# Antibody Fv variants against a YcfA family protein

The target was a YcfA family protein from Methanomicrobiaceae.

Target sequence: MSNRKFQKVSSALQKKGFLKENKHHVYYTFQYNGKKTHIYTYLSHSTKEVSPKLRSKMAGQLKIGIEELDRLIDCKMSEEDLTVRYLDAGELE

Starting Fv, with the heavy (HC) and light (LC) chains each numbered sequentially: VH: EVKLVESGGGLVKPGGSLKLSCAASGFTISDYATSWVRQTPEKRLEWVVSITNKGYSAYLDSVKGRFTVSRDNARNILYLQMTSLRSEDTAMYFCARRIRDKYGAVWGMDVWGAGTSVTVSS VL: DVLMTQTPLSLPVSLGDQASISCRSSQTLVYEDSTNRIDWFLQKPGQSPKLLIYKLSDRASGVPDRFSGSGSGTDFTLKISRVEAEDLGVYYCFQTYYLPSTFGGGTKLEIK

The predicted pose of the binder on its target:
Amino acid sequence: MSNRKFQKVSSALQKKGFLKENKHHVYYTFQYNGKKTHIYTYLSHSTKEVSPKLRSKMAGQLKIGIEELDRLIDCKMSEEDLTVRYLDAGELE
Amino acid sequence: EVKLVESGGGLVKPGGSLKLSCAASGFTISDYATSWVRQTPEKRLEWVVSITNKGYSAYLDSVKGRFTVSRDNARNILYLQMTSLRSEDTAMYFCARRIRDKYGAVWGMDVWGAGTSVTVSS
Amino acid sequence: DVLMTQTPLSLPVSLGDQASISCRSSQTLVYEDSTNRIDWFLQKPGQSPKLLIYKLSDRASGVPDRFSGSGSGTDFTLKISRVEAEDLGVYYCFQTYYLPSTFGGGTKLEIK
């Protein structure tokens, strides 16, 4: 696995139902039925490239596998796919 | 008494369409997540699509945009609309009900139909 | 995609033997919220698959206690303590943690 550009990761998450919030870090929180959920990840403001190690950490925070995260980034997994994934896991009501 | 019955399979040429039905009895189909699973002539099992009790669906990549799962809750029927069929779609198609635990999490497939056969051939 | 590799492809046994079927995943299928989302199915000749085990080790309704599931990480096992004639068929493992959900290639249990 190679590094990914920050802009690609950020854009992909936002397209897949994550709300971006600039705080002391850049936060991405999954929204369901118009409300923020407990499912989030974050990146440093200084991040330019997202390494495989950092993507592994992000995948854990997002309660998915690293391959699923990479599929999200590559637009091979939709927001609806992710919603099904979370509903099946009992993470959403 | 809990039962699923598939229908609508047949022989179709590449590029054709079929709509599969899965009639449920003994339970309310909209209370459960359900899946379509297919078995190839080589006997490999392949998950095709799931629909949650809330109506959200997730698809195998190779069928996205060609297959659409839907439900008629009044008739207690699950559908699989298939379009742009390819020879690789040739399989026995099963519908299956997913187990739901007390926390709402979804597991396995505890009730299966007998399947309906789809053959895509020139 | 998660590749599920089953071994052996064919398992000849005598009635009363213990049988052990292995399933290995290409990725860790553990732990986040409690679980090993591994299921096992038996498909008898001419029938649709039937659920044996879900949640790694939970037996489905009506499944005898001679069937047990175990494992962790990438390595999962279905054991049959005393094979009976009704146990013949093809066994499949299945993971539902990562999309797409994927089956193993199958293990044929047959009487020698």

All structures and changes in binding were computational predictions, and none was confirmed by measurement.

## HC S57R

HC S57R ranked far worse than the starting design, which remained the parent sequence. In CDR-H2, serine had hydrogen-bonded to target E80 through both backbone and side chain. The variant could not be placed reliably, which suggested that arginine was too large here despite its complementary charge.

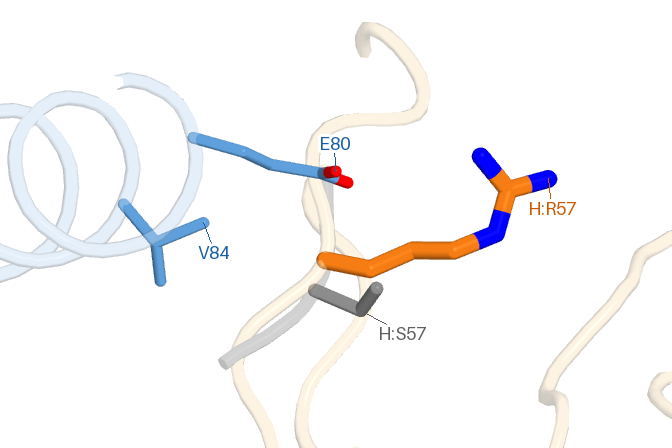
HC S57R near target E80 and V84, with the old side chain gray, the new one orange and target residues blue. Each close-up shows one of several predicted models, with close polar atoms joined by dashes; the text follows the consensus of the predictions, so the two can differ.

## LC Y97F/Y98D

The calculation favored LC Y97F/Y98D, and this CDR-L3 variant became the parent sequence. LC F97 kept the backbone hydrogen bond to target R85 and added contact with G65, while LC Y31 reached target K63. However, LC D98 put a negative charge beside target E67 and E68, and LC Q27 lost its hydrogen bond to E67. These mixed changes did not clearly explain the gain.

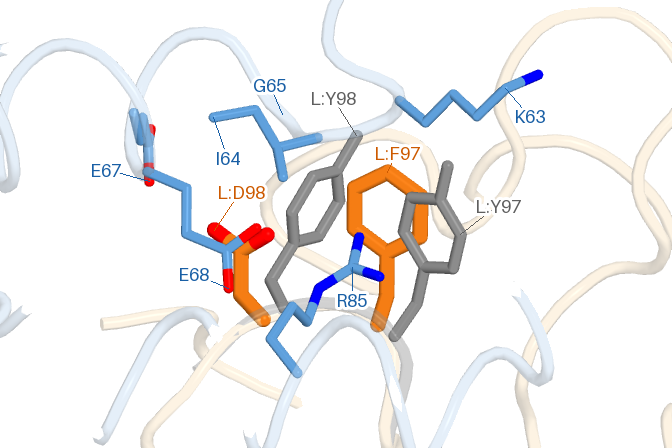
LC Y97F/Y98D with target G65, E67, E68 and R85.

## HC S57K

HC S57K was predicted to destabilize the complex greatly and was dropped. Where serine had made a backbone hydrogen bond to target E80, lysine gave no dependable binding geometry. As with arginine, a long cationic side chain seemed not to fit.

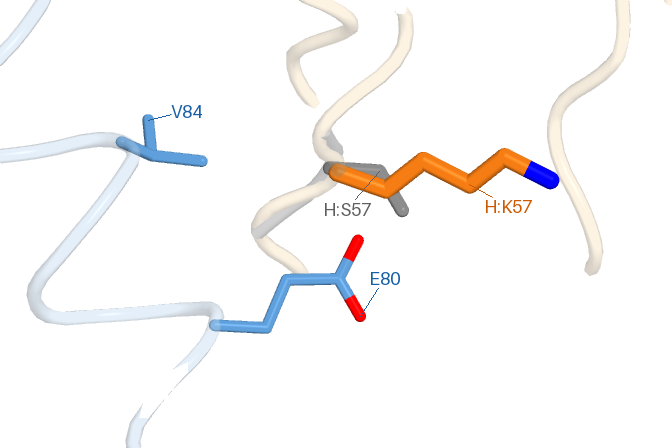
HC S57K, overlaid on the parent pose, near target E80 and V84.

## HC Y56N / LC D98S

Predicted binding was much weaker with HC Y56N / LC D98S, so neither was kept. In CDR-H2, HC Y56 had lain against target Y32, E80, T83 and L87, whereas asparagine reached only E80 and L87. LC S98 still touched target E68 and removed a likely repulsion. The lost ring was the more plausible cause, although the substitutions were not separated.

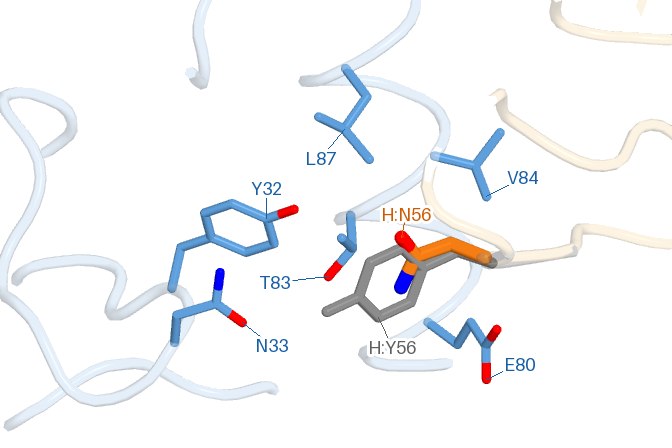
HC Y56N with target Y32, E80, T83 and L87.

## HC T52M/K54N

HC T52M/K54N was strongly disfavored, leaving the parent sequence unchanged. In CDR-H2, methionine retained threonine's contacts with target V84 and L87 and extended to D88. HC N54 traded lysine's packing against target L87 for a hydrogen bond to target Y32. Crowding by methionine or reduced cover of the leucine might have outweighed the new contacts.

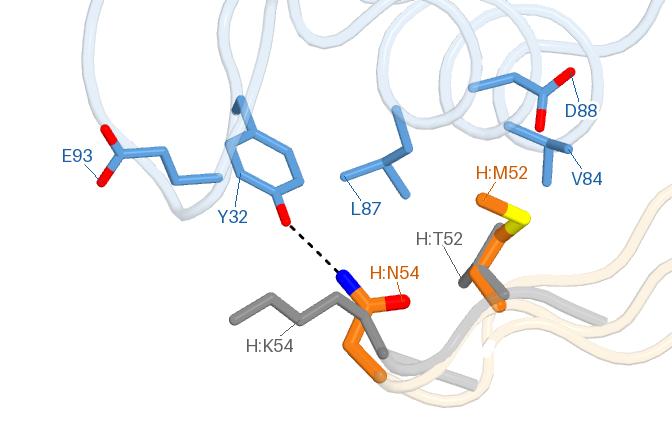
HC T52M/K54N with target Y32, V84, L87 and D88.

## LC E32Y

LC E32Y was predicted to stabilize the complex and was carried forward. The CDR-L1 glutamate had only grazed target G60, Q61 and K63. Tyrosine settled against target K63, A89 and E91 and hydrogen-bonded to E91, so a neutral ring with a donor group apparently suited this patch better than an acid.

Elsewhere, LC Y31 shifted from target K63 to hydrogen-bond with R85, and LC D98 gained a salt bridge to target R71. Salt bridges from HC D61 to target R71 and from HC R98 to target D88 were lost.

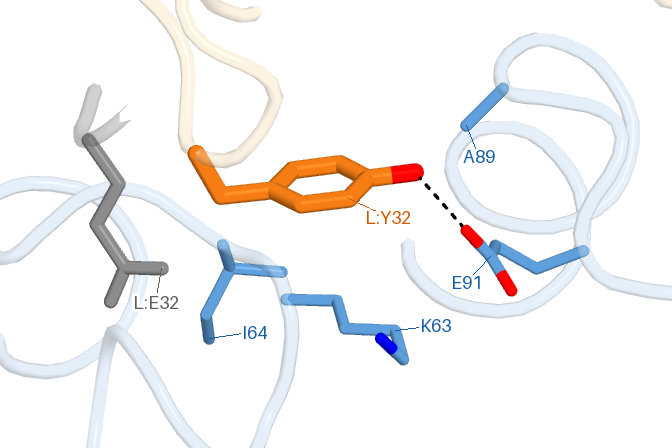
LC E32Y, with the old binder overlaid on the new pose, near target K63, I64, A89 and E91.

## HC Y56R / LC Y32E

The variant HC Y56R / LC Y32E ranked far worse and was set aside. HC R56 formed a salt bridge with target E80 but gave up contact with target Y32 and a hydrogen bond to N33. LC E32 lost the tyrosine's packing and its bond to target E91. The new ion pair apparently could not make up for removing both rings.

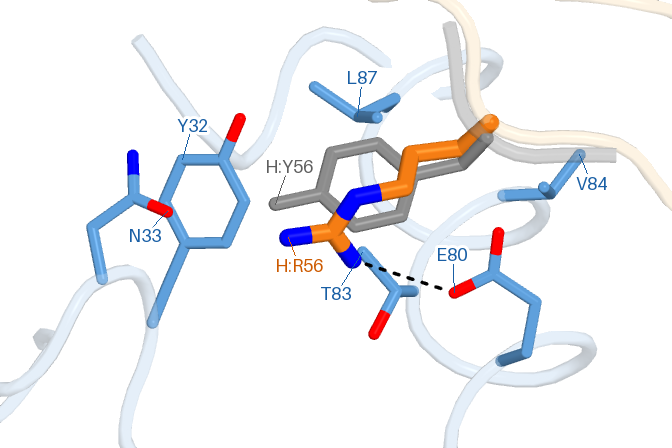
HC Y56R with target Y32, N33, E80, T83 and L87.

## HC Y56F / LC F97T

With HC Y56F / LC F97T, predicted binding was stronger, and both substitutions entered the parent sequence. HC F56 preserved the ring's packing while losing the hydrogen bond to target N33. LC T97 kept the backbone bond to target R85, which needed no aromatic side chain. LC Y31 now rested against target I64 and G65, perhaps because the smaller threonine let the loops resettle, and LC Q27 met target E67.

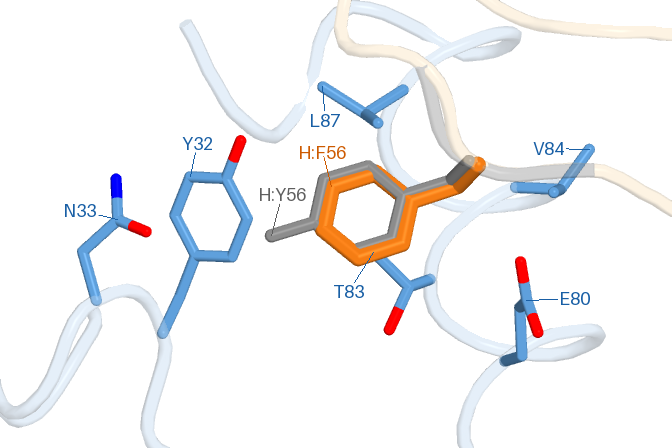
HC Y56F with target Y32, N33, E80, T83 and L87.

## LC Y31F

LC Y31F was disfavored by the calculation, so tyrosine stayed. Without the hydroxyl, hydrogen bonds to target E68 and R85 disappeared, and the ring moved from I64, G65 and E68 toward R85 and A89. Neighboring LC Y32 also lost contact with target I64. The hydroxyl thus appeared to hold CDR-L1 in position.

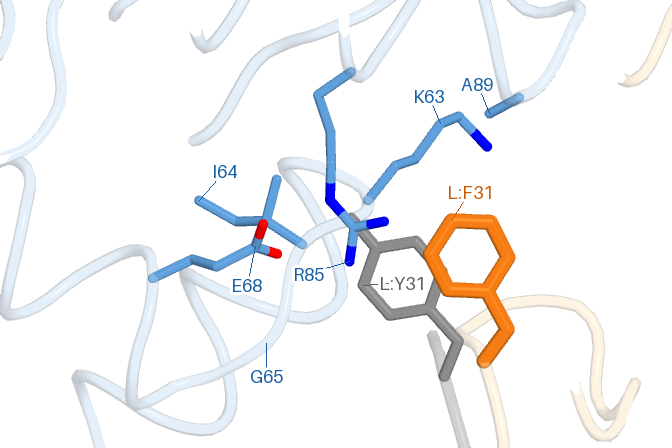
LC Y31F with target I64, G65, E68, R85 and A89.

## HC F56Y

The reversion HC F56Y ranked about the same, and the parent sequence kept phenylalanine. Either ring contacted target Y32, E80, T83 and L87, so the hydroxyl seemed dispensable here. This also pointed to LC F97T as the source of the earlier paired gain.

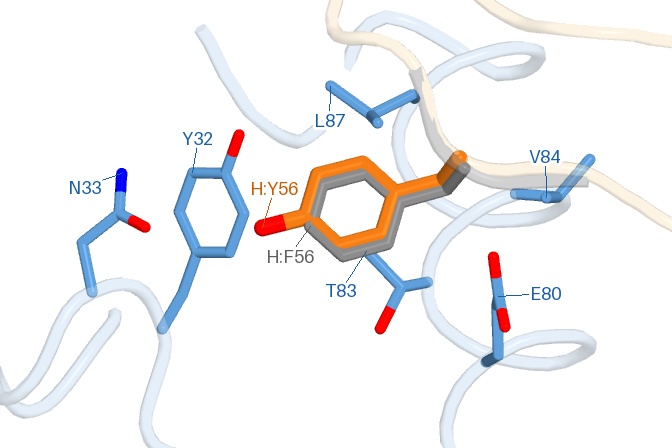
HC F56Y with target Y32, E80, T83 and L87.

## LC Y32M

LC Y32M gave much weaker predicted binding and was discarded. Methionine touched target G60 and K63 but lost I64, A89 and the hydrogen bond to E91. LC Y31 also lost its packing against target I64 and G65 and its bond to E68. A flexible hydrophobic chain seemed a poor substitute for a rigid, hydrogen-bonding ring.

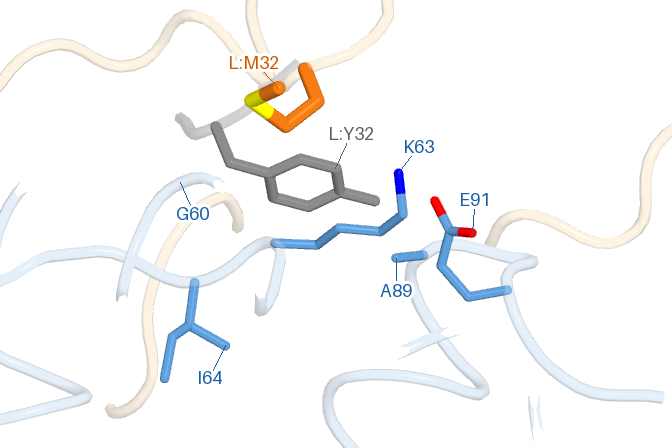
LC Y32M with target G60, K63, I64, A89 and E91.

## LC Y32E

On its own, LC Y32E was predicted to destabilize the complex severely and was not retained. No trustworthy pose emerged. Glutamate presumably sacrificed the ring's packing and replaced a hydrogen-bond donor to target E91 with a repelling charge.

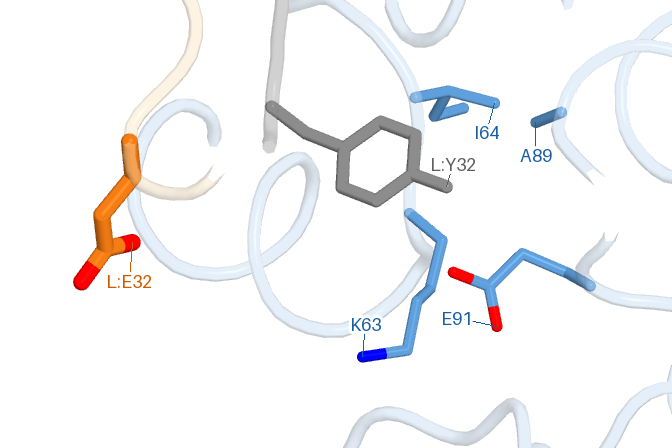
LC Y32E, overlaid on the parent pose, near target K63, I64, A89 and E91.

## HC S57L / LC Y31H

The calculation strongly disfavored HC S57L / LC Y31H, and the parent sequence stood. HC L57 maintained the backbone bond to target E80. LC H31 still hydrogen-bonded to target R85 but no longer reached I64, G65 or E68, and LC T96 lost its backbone bond to R85. Histidine was probably too short to span the tyrosine's site, though leucine's bulk may also have contributed.

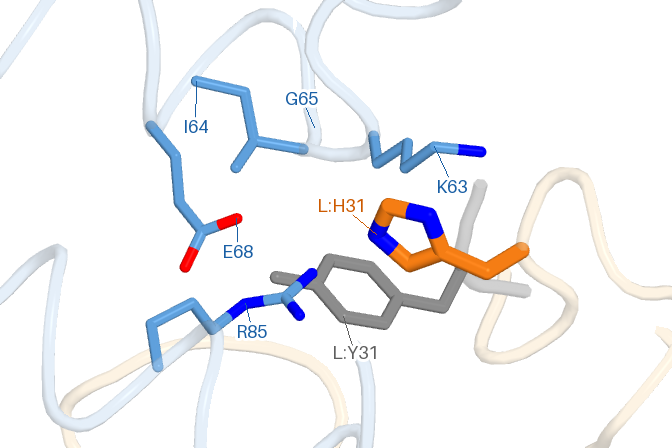
LC Y31H with target I64, G65, E68 and R85.

## LC T96I/D98Q

LC T96I/D98Q ranked worse and was not adopted. Isoleucine lost threonine's backbone bond to target R85 and made no lasting contact. Glutamine removed the like charge beside target E68 but also the salt bridge to R71, and LC Y31 slipped off target I64 and G65. New hydrogen bonds from LC D1 and Q27 to target E67 apparently did not compensate.

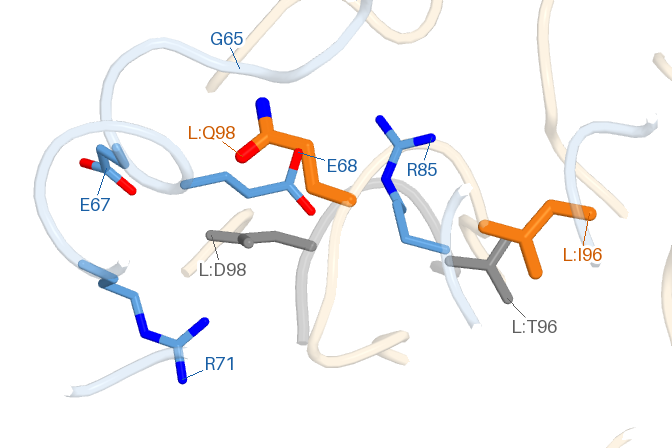
LC T96I/D98Q with target E67, E68, R71 and R85.

## HC S57A/A105S

Predicted binding was essentially unchanged by HC S57A/A105S, so the parent sequence was retained. HC A57 preserved the backbone bond to target E80, consistent with a small residue being sufficient. In CDR-H3, HC S105 hydrogen-bonded to the backbone of target D88, a residue that alanine had only brushed, and HC R98 regained its salt bridge to D88. The added polar contacts brought no evident benefit, possibly because they displaced bonds to water.

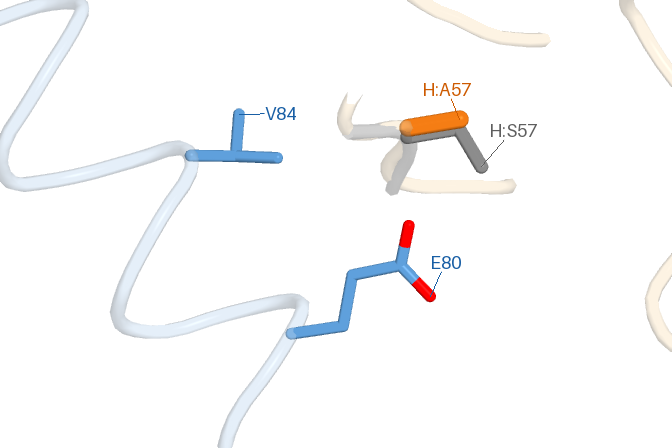
HC S57A with target E80 and V84.

## HC T52K/V106F

HC T52K/V106F ranked far worse and was rejected. HC T52 had contacted target V84 and L87, while HC V106 in CDR-H3 had sat against target D88, their backbones hydrogen-bonded. The variant's placement was too uncertain to assign contacts. Either a charge on the hydrophobic patch or a bulky ring at the backbone pairing could have been responsible.

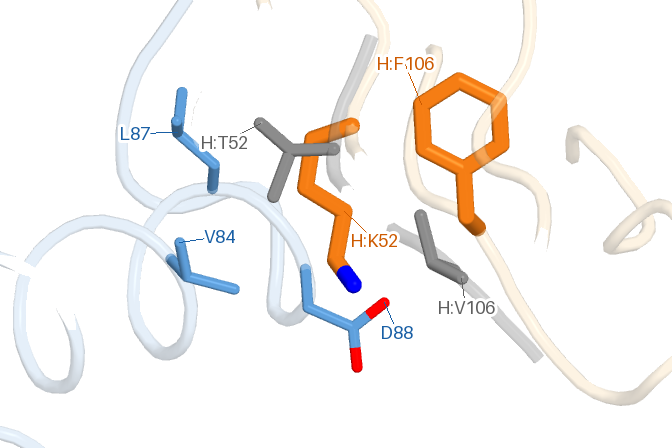
HC T52K/V106F with target V84, L87 and D88.

## Final design and target preferences

The best design carried HC Y56F and LC E32Y/Y97T/Y98D. It ranked far better than the start, and its interface was predicted with confidence.

Final sequence: VH: EVKLVESGGGLVKPGGSLKLSCAASGFTISDYATSWVRQTPEKRLEWVVSITNKGFSAYLDSVKGRFTVSRDNARNILYLQMTSLRSEDTAMYFCARRIRDKYGAVWGMDVWGAGTSVTVSS VL: DVLMTQTPLSLPVSLGDQASISCRSSQTLVYYDSTNRIDWFLQKPGQSPKLLIYKLSDRASGVPDRFSGSGSGTDFTLKISRVEAEDLGVYYCFQTTDLPSTFGGGTKLEIK

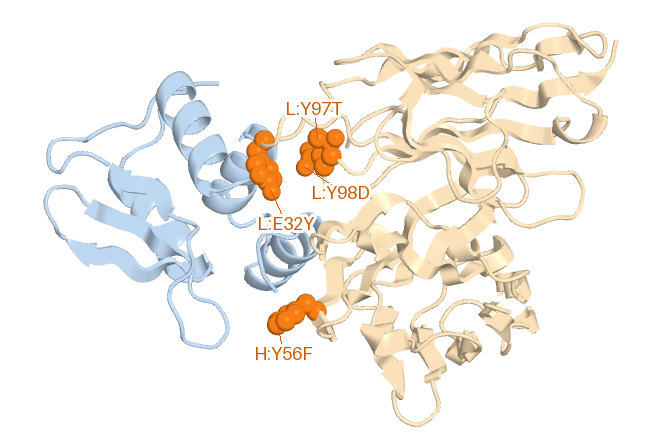
The final complex, with the target pale blue, the binder pale orange and side chains that differ from the start as orange spheres.

On the light chain, the predictions favored adjacent tyrosines in CDR-L1, each combining packing with hydrogen bonding: LC Y31 to target E68 and R85, and LC Y32 to target E91. In CDR-L3 they favored threonines at LC 96 and 97, whose backbones bonded to target R85. LC D98 paired with target R71, although its contribution was never isolated.

On the heavy chain, they favored phenylalanine or tyrosine at HC 56, against target Y32, E80, T83 and L87, and a small residue at HC 57, beside target E80. HC T52, K54 and V106 were best left alone, on the evidence of paired substitutions. The contacts of HC K64 and LC L99 with target D81 persisted but were not probed.

The calculations argued against long cationic residues at HC 57 and against replacing either CDR-L1 tyrosine. Less directly, they disfavored removing the HC 56 ring or enlarging HC 52. An extra salt bridge or hydrogen bond did not reliably strengthen predicted binding, especially when existing packing was lost.